Scientist: The site has an exposed valine on a helix, amid aspartates and an asparagine. It belongs to a DUF5067 domain-containing protein from Furfurilactobacillus siliginis, and our binder is a nanobody, numbered sequentially rather than by an antibody scheme.

The target is: MTVALLVTVVILTGCGQQNNSSHQHKAVPKQTQPQSVTFTKQTLKTTQGTIKLGTPRLVASALPNRQQFLIPYTFHNTSKKQLVPDDTWTKYISATQAGQSLTTGSLSITGGNSDTDNDAINDSVSPVDAGQTKTVGAMYKVNPTAGPVTLIVKAHQKIIGKLPLPLPAN

The starting nanobody is: QVQLVESGGALVQPGGSLRLSCAASGFGMGVIHERWYRQAPGKEREWVAGMKNNLNEFSYEDSVKGRFTISRDDARNTVYLQMNSLKPEDTAVYYCNVKNSEYYWGQGTQVTVSS

The two are predicted to dock like this:
């Protein structure tokens, strides 16, 4: 009984050569051009990495009587080189609250944050190897009474997503 | 007014060494994440090395591991990047970056590695 099947998946690379000059001024092999950046279901897919948002929480600030909005996320490095998750985050994502841009938060030096939260923020500025996934976090200064935080996702100077995130239970 | 000023960029031969400095004014450097980035002409800026606040932990991009060392001098509010065994591929403008409650960037210092 013979299913004679050597399915060699031939990857076509024919789009790299232009017809006019035979100049191949870009020798980069071109497969199908992948979709560059999408944001759906709280997942940002880029050409180099995928960010999947987790459940936000309020955490202690280094400033007294202030809270910060921590947004955990997984970062999956789909590229062939080391990447720093925070570089991908800040390239595509910003945050607003009540129409005002939010600034990033920082870890409390005096404590009050869990080891998990501290690790998430610290790991967000460390490299993730090719093909690996790491759970990390982004953090913003917020006004705890000014309503939800809205993430603005932009690619190629266009908004491709807006995601309102409610402040956690009061 | 927070300001970061890089210095120490120069023309060096392959195999040479160079130390970059990033002097801070307006706040201390050792409280938060200190990082070095570089940008070659026509390319995106890329991360090179980082030092995590309060943990004395250091990380390096793979191509510079073992050749580059980030350090700091708290008394001078200065972060350093010691670069050894330099290669032509290391030619770039080098930027320091500090993340405190906001992101701060210096104006850059040119490193050129050429025979």
């Amino acid at each position: 009984m013979t299913v004679a099947l050597l399915v060699t998946v031939v990857i076509l690379t024919g789009c790299g050569q232009q017809n006019n000059s035979s100049h191949q001024h870009k020798a980069v092999p071109k497969q199908t051009q992948p979709q560059s950046v999408t944001f759906t279901k709280q997942t940002l897919k880029t050409t180099q990495g995928t960010i999947k948002l987790g459940t936000p929480r309020l955490v202690a600030s280094a400033l007294p009587n202030r809270q910060q909005f921590l947004i955990p996320y997984t970062f999956h490095n789909t590229s062939k080189k080391q990447l720093v998750p925070d570089d991908t985050w800040t390239k595509y994502i910003s945050a607003t609250q009540a129409g005002q841009s939010l600034t990033t938060g920082s870890l409390s030096i005096t404590g009050g944050n869990s080891d998990t939260d501290n690790d998430a923020i610290n790991d967000s500025v460390s490299p993730v190897d090719a093909g690996q996934t790491k759970t990390v976090g982004a953090m913003y200064k917020v006004n705890p009474t000014a309503g939800p935080v809205t993430l603005i996702v932009k690619a190629h100077q266009k908004i491709i997503g807006k995601l309102p995130l409610p402040l956690p239970a009061n | 007014q927070v300001q970061l000023v890089e210095s120490g960029g120069a023309l060096v031969q392959p195999g040479g060494s160079l130390r970059l400095s990033c002097a801070a004014s307006g706040f201390g450097m050792g409280v938060i994440h200190e990082r070095w980035y570089r940008q070659a002409p026509g390319k995106e800026r890329e991360w090179v090395a980082g030092m995590k606040n309060n943990l004395n932990e250091f990380s390096y991009e793979d191509s510079v591991k073992g050749r580059f060392t980030i350090s700091r001098d708290d008394a001078r509010n200065t972060v350093y990047l010691q670069m050894n065994s330099l290669k032509p591929e290391d030619t770039a403008v080098y930027y320091c970056n500090v993340k405190n409650s906001e992101y701060y960037w210096g104006q850059g210092t040119q490193v050129t590695v050429s025979s």

Colleague: That valine is target Val125, which meets binder His33 and Arg35. All structures and outcomes here are computed, and none is measured.

Scientist: Binder Lys99, in CDR3, forms a salt bridge with target Asp86. Does K99N improve binding?

Colleague: No, predicted binding is worse, and the mutant has no reliable pose. Short, neutral asparagine probably gives up the charge pairing and offers nothing in return.

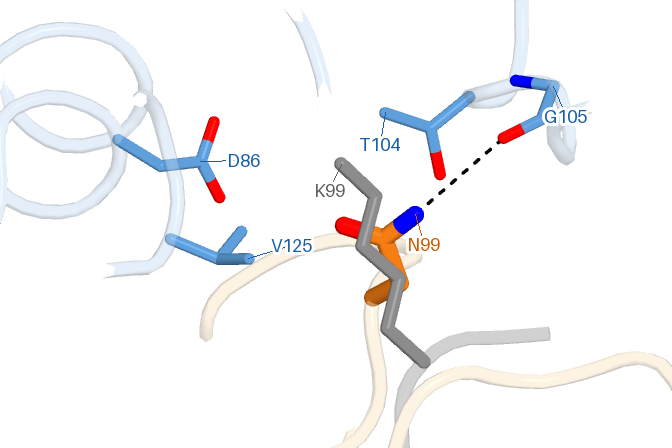
K99N near target Asp86 and Val125, with the old side chain gray, the new one orange and target residues blue. Throughout, dashed lines are the polar contacts of just the one model drawn; the text counts only contacts that most of the models share.

Scientist: Binder Ser101, also in CDR3, hydrogen-bonds through its backbone to target Thr104. What affinity change is expected for S101L?

Colleague: A predicted decrease, with an uncertain placement. Leucine has the same backbone groups, so that bond doesn't explain the loss.

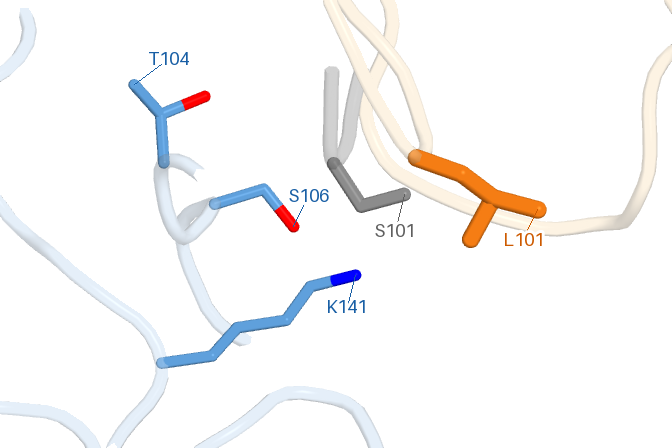
S101L laid onto the earlier pose, near target Thr104, Ser106 and Lys141.

Scientist: Binder Val31, in CDR1, just grazes target Ile109. Is V31F bad news?

Colleague: Yes, modelled binding falls and no convincing complex emerges. The ring may not fit there, though so faint a contact tells us little.

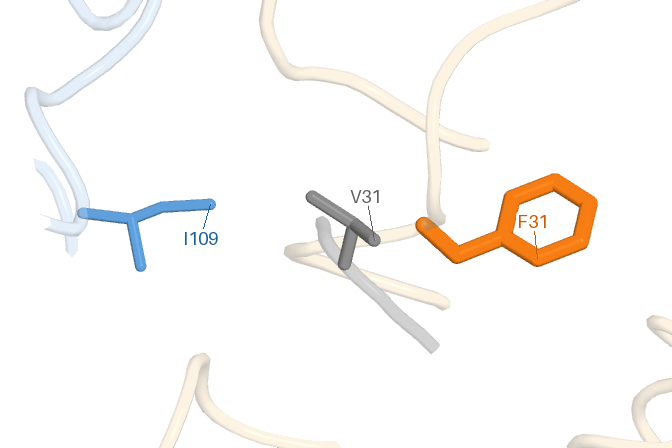
V31F beside target Ile109.

Scientist: Binder Lys99 pairs with target Asp86, while binder Tyr103 hydrogen-bonds to that aspartate and rests against it, Thr90 and Thr104. Which way, if any, does K99F with Y103H move binding?

Colleague: Upward in the prediction, making this the running best. Phe99 lies against target Ile121 and Val125, and His103 keeps the Asp86 bond. The pose shifts: binder Arg35 bonds to the Val125 backbone, Glu102 pairs with target Lys141, and Ser101 trades Thr104 for the Leu107 backbone, while Lys52 loses its bond to target Ser126. Covering hydrophobic helix surface may outweigh the lost salt bridge, but neither substitution can be credited alone.

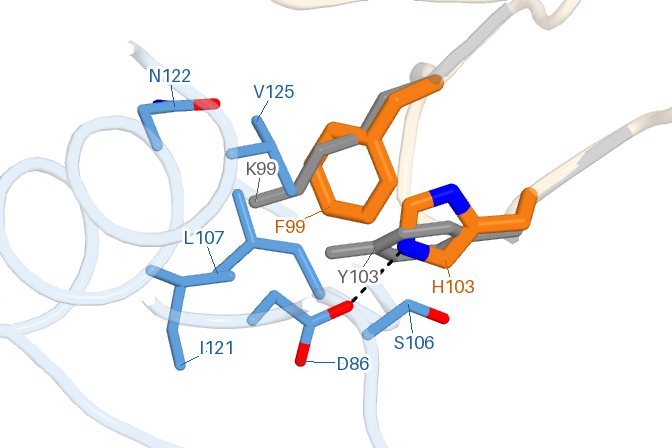
K99F and Y103H, with the old binder laid onto the new pose, near target Asp86, Ile121 and Val125.

Scientist: In CDR1, binder His33 hydrogen-bonds to target Asn122, Arg35 to the Val125 backbone, and both lean on Val125. Would H33M with R35K be worth keeping?

Colleague: No, predicted binding declines sharply, without a dependable pose. Methionine lacks histidine's polar ring and lysine lacks arginine's broad, flat tip, so both anchors may suffer.

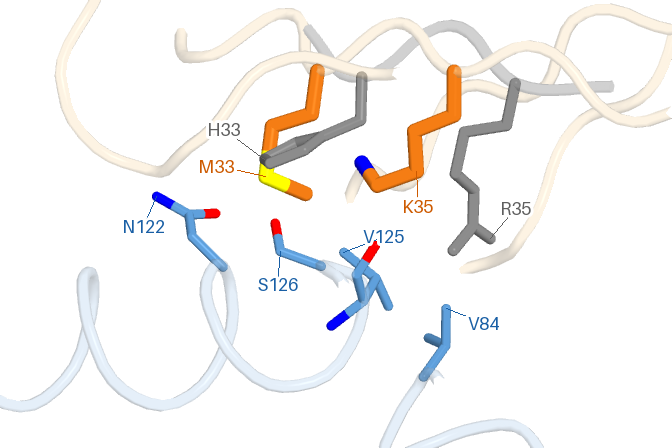
H33M and R35K near target Asn122, Val125 and Ser126.

Scientist: Binder Phe99 covers target Ile121 and Val125, and Ser101 bonds to the Leu107 backbone. What does F99L with S101T do?

Colleague: It greatly weakens computed binding, leaving the placement unresolved. Leucine may cover the patch less well, and threonine's branch may disturb the loop. This pair can't separate those effects.

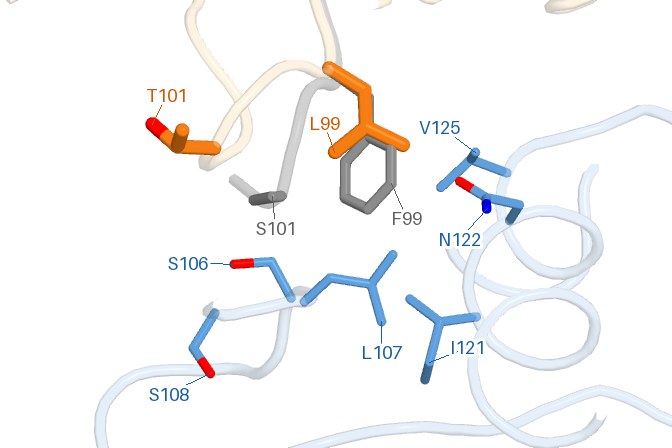
F99L and S101T laid onto the earlier pose, near target Leu107, Ile121 and Val125.

Scientist: Does F99Q, replacing that same ring on target Ile121 and Val125, make the nanobody bind better?

Colleague: No, it is predicted to bind far worse, with no trustworthy pose. A flexible polar amide is probably a poor partner for two hydrophobic side chains. As a lone substitution, it shows that Phe99 matters in this design.

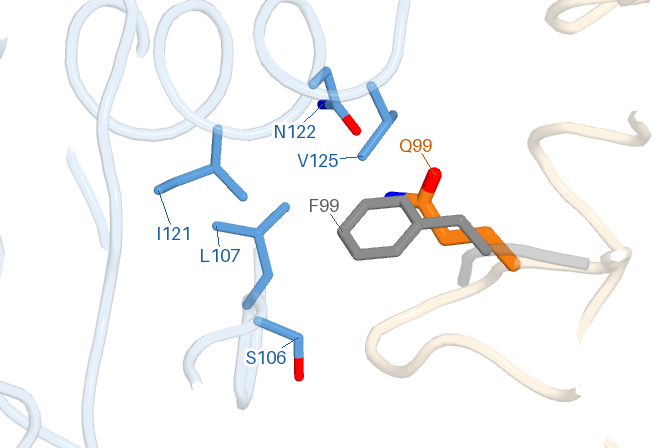
F99Q laid onto the earlier pose, near target Ile121 and Val125.

Scientist: Binder Ser101 bonds to target Leu107, and neighbouring Glu102 has its salt bridge with Lys141. What is the expected change for S101T with E102L?

Colleague: A large predicted decrease, and the docking is uncertain. Leucine cannot pair with the lysine, which plausibly contributes, but threonine may share the blame.

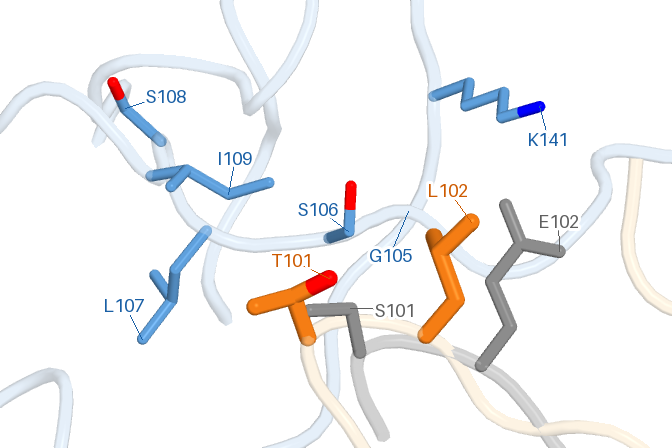
S101T and E102L near target Leu107 and Lys141.

Scientist: Is S101T alone, at the serine that holds target Leu107's backbone, bad news?

Colleague: Yes, predicted binding drops, though less than in either pair, suggesting that F99L and E102L add costs of their own. Thr101 merely brushes target Gly105, the pose shifts, and binder His33 loses its Asn122 bond. Branching next to the backbone may reshape the loop. The running best keeps serine.

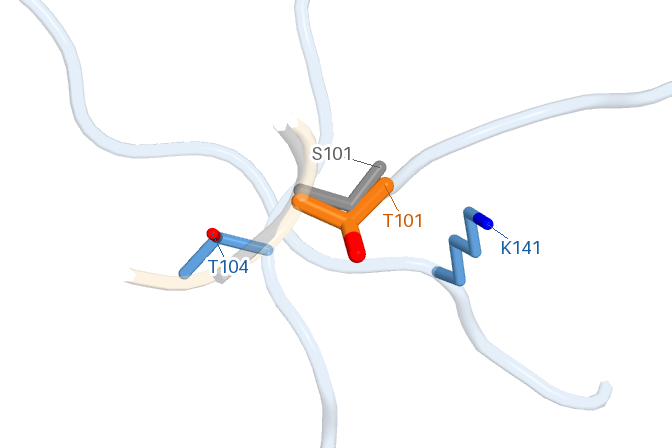
S101T, with the old binder laid onto the new pose, near target Thr104 and Lys141.

Scientist: Binder Lys52, in CDR2, now hardly reaches target Ser126. In what direction would K52Y move binding?

Colleague: Upward, as modelled, and it joins the running best. Tyr52 hydrogen-bonds to the target's Val125 backbone and lies along Val125, Ser126 and Pro127. Tyrosine likely suits this stretch because its ring covers nonpolar surface while its hydroxyl can satisfy exposed backbone.

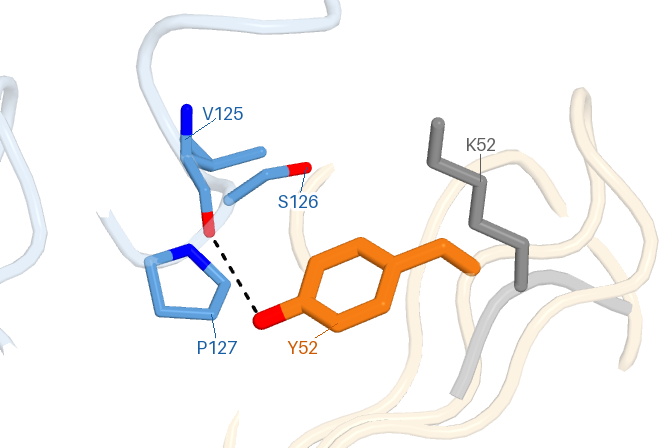
K52Y beside target Val125, Ser126 and Pro127.

Scientist: Binder His33 bonds to target Asn122, and both it and Phe99 touch Val125. Would H33T with F99W be worth adopting?

Colleague: No, computed binding declines steeply, and no clear pose is found. Threonine may be too short to reach Asn122, or tryptophan too large for the space by Val125.

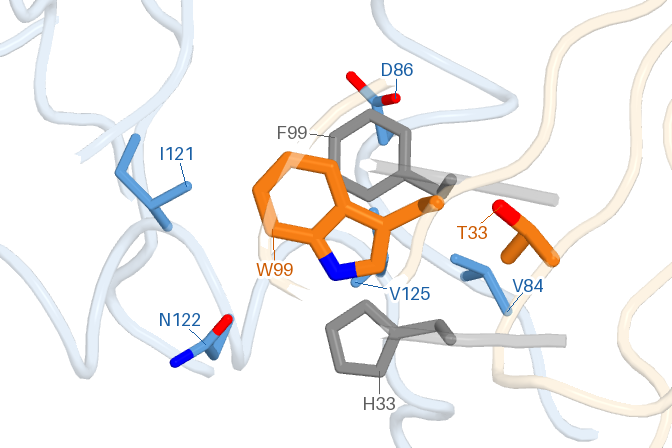
H33T and F99W near target Ile121, Asn122 and Val125.

Scientist: Binder Leu55, in CDR2, has no lasting target contact in the running best. What does L55K do?

Colleague: It strengthens predicted binding and is carried forward. Lys55 forms a salt bridge with target Asp123. It also comes near target Lys134, but the attraction apparently outweighs that repulsion.

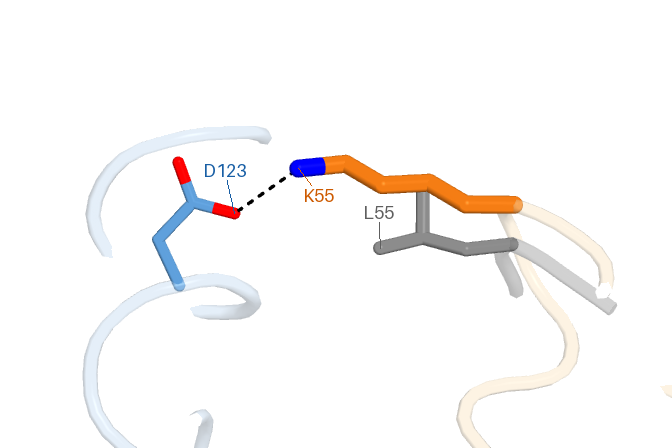
L55K beside target Asp123.

Scientist: In CDR3, binder Asn100 makes no consistent contact, while Glu102 pairs with target Lys141. Does N100I with E102S help?

Colleague: No, modelled binding is much worse. Ile100 finds no partner either, Ser102 only skims target Thr104 and Gly105, and binder Tyr52 stops packing against Val125. The lost salt bridge is a likely cause, although isoleucine could also alter the loop.

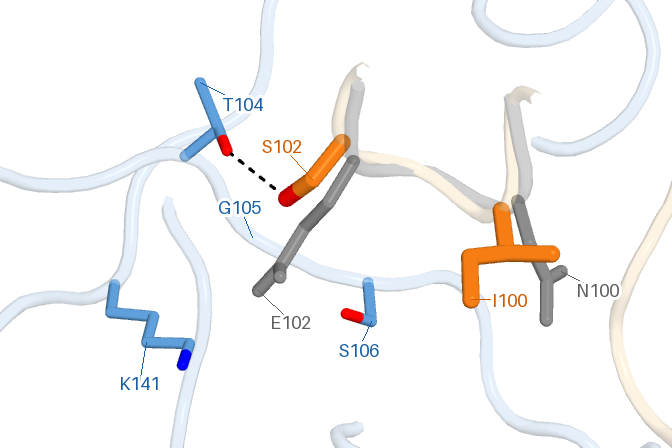
N100I and E102S near target Thr104, Gly105 and Lys141.

Scientist: Binder Arg35 bonds to and presses against target Val125, and Asn54, in CDR2, touches Asn122. What change is expected for R35K with N54P?

Colleague: A large predicted decrease. Lys35 keeps the backbone bond but loses the packing, and Pro54 has no stable contact. Binder Tyr52 also lets go of Val125, and Lys55 of Asp123. Proline may distort CDR2, though the lysine's share is unknown.

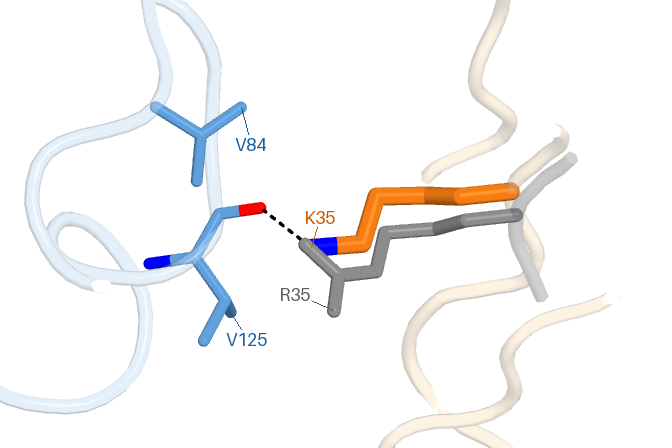
R35K near target Val84 and Val125.

Scientist: Binder His33 bonds to target Asn122, while Ser101 touches Ser106 and bonds to the Leu107 backbone. Is H33N with S101F bad news?

Colleague: No, the prediction is good news, and this becomes the running best. Asn33 keeps the Asn122 bond and contacts Val125. Phe101 makes a backbone-to-backbone bond with target Gly105 and nestles against Gly105, Ser106, Asn118 and Ile121. Its flat ring seems to bridge loop and helix, though the gain belongs to the pair. Leucine's earlier loss here came in a different design, so it needn't mean that bulk is unwelcome.

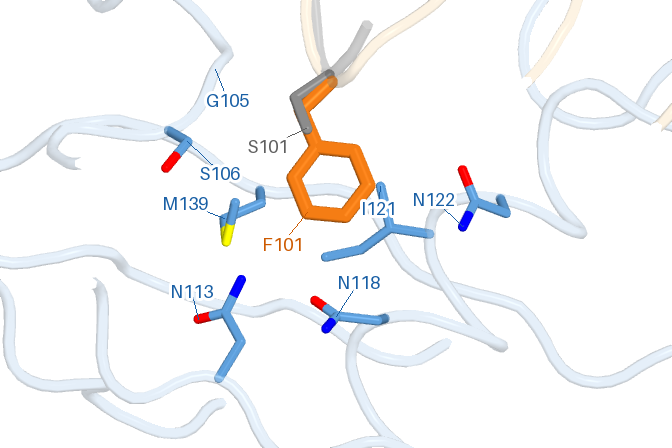
S101F among target Gly105, Ser106, Asn118 and Ile121.

Scientist: With binder Asn33 holding target Asn122, and Phe101 between Gly105 and Ile121, which way would N33L with F101W move binding?

Colleague: Far downward in the prediction, with no credible pose. Leucine's side chain cannot hydrogen-bond, and tryptophan may overfill the space. Either could be responsible.

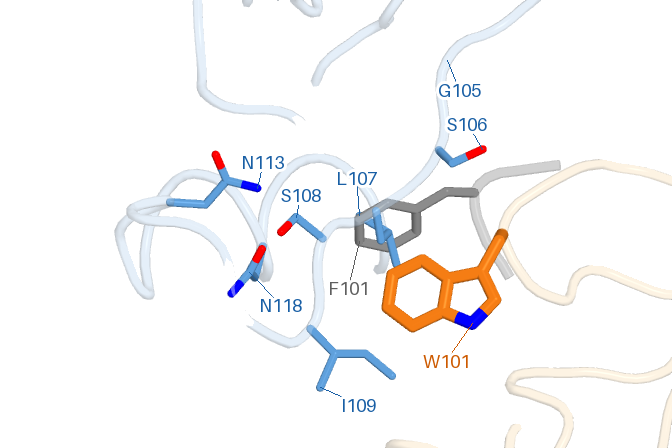
F101W near target Gly105, Ser106 and Asn118.

Scientist: Which design is best overall?

Colleague: The one carrying H33N, K52Y, L55K, K99F, S101F and Y103H. It is predicted to bind far better than the start, with a confidently modelled interface.

Its sequence is: QVQLVESGGALVQPGGSLRLSCAASGFGMGVINERWYRQAPGKEREWVAGMYNNKNEFSYEDSVKGRFTISRDDARNTVYLQMNSLKPEDTAVYYCNVFNFEHYWGQGTQVTVSS

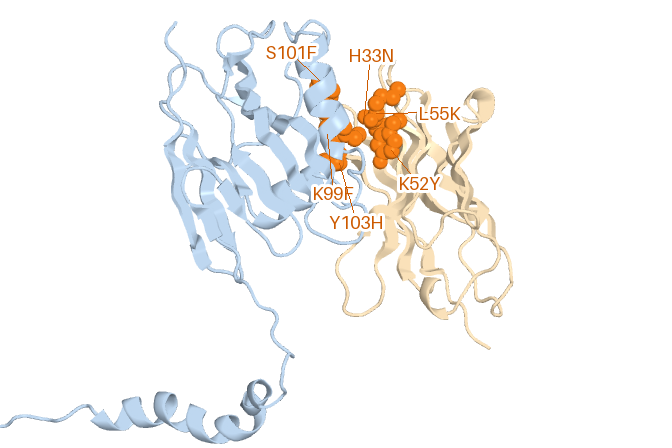
The final complex, with the target pale blue, the binder pale orange and side chains that differ from the start as orange spheres.

Scientist: What does this target want from a binder?

Colleague: The predictions favor aromatic cover from target Ile121 to Pro127, supplied by binder Phe99, Phe101 and Tyr52. They favor hydrogen bonds alongside it: Asn33 to target Asn122, Arg35 to the Val125 backbone, and His103 to Asp86. Opposite charges complete the site, with binder Lys55 facing Asp123 and Glu102 facing Lys141.

The unchanged framework contributes too. Binder Tyr37 bonds to target Asp87, Trp47 packs against Val84 and Pro127, and Glu44 and Glu46 pair with Lys91 and Lys81.

The predictions disfavor polar amides at binder position 99, threonine at 101 and phenylalanine at 31. Less certainly, since these come only in pairs, they argue against leucine at 99, tryptophan at 99 or 101, nonpolar residues or threonine at 33, lysine at 35, proline at 54 and losing the charge at 102.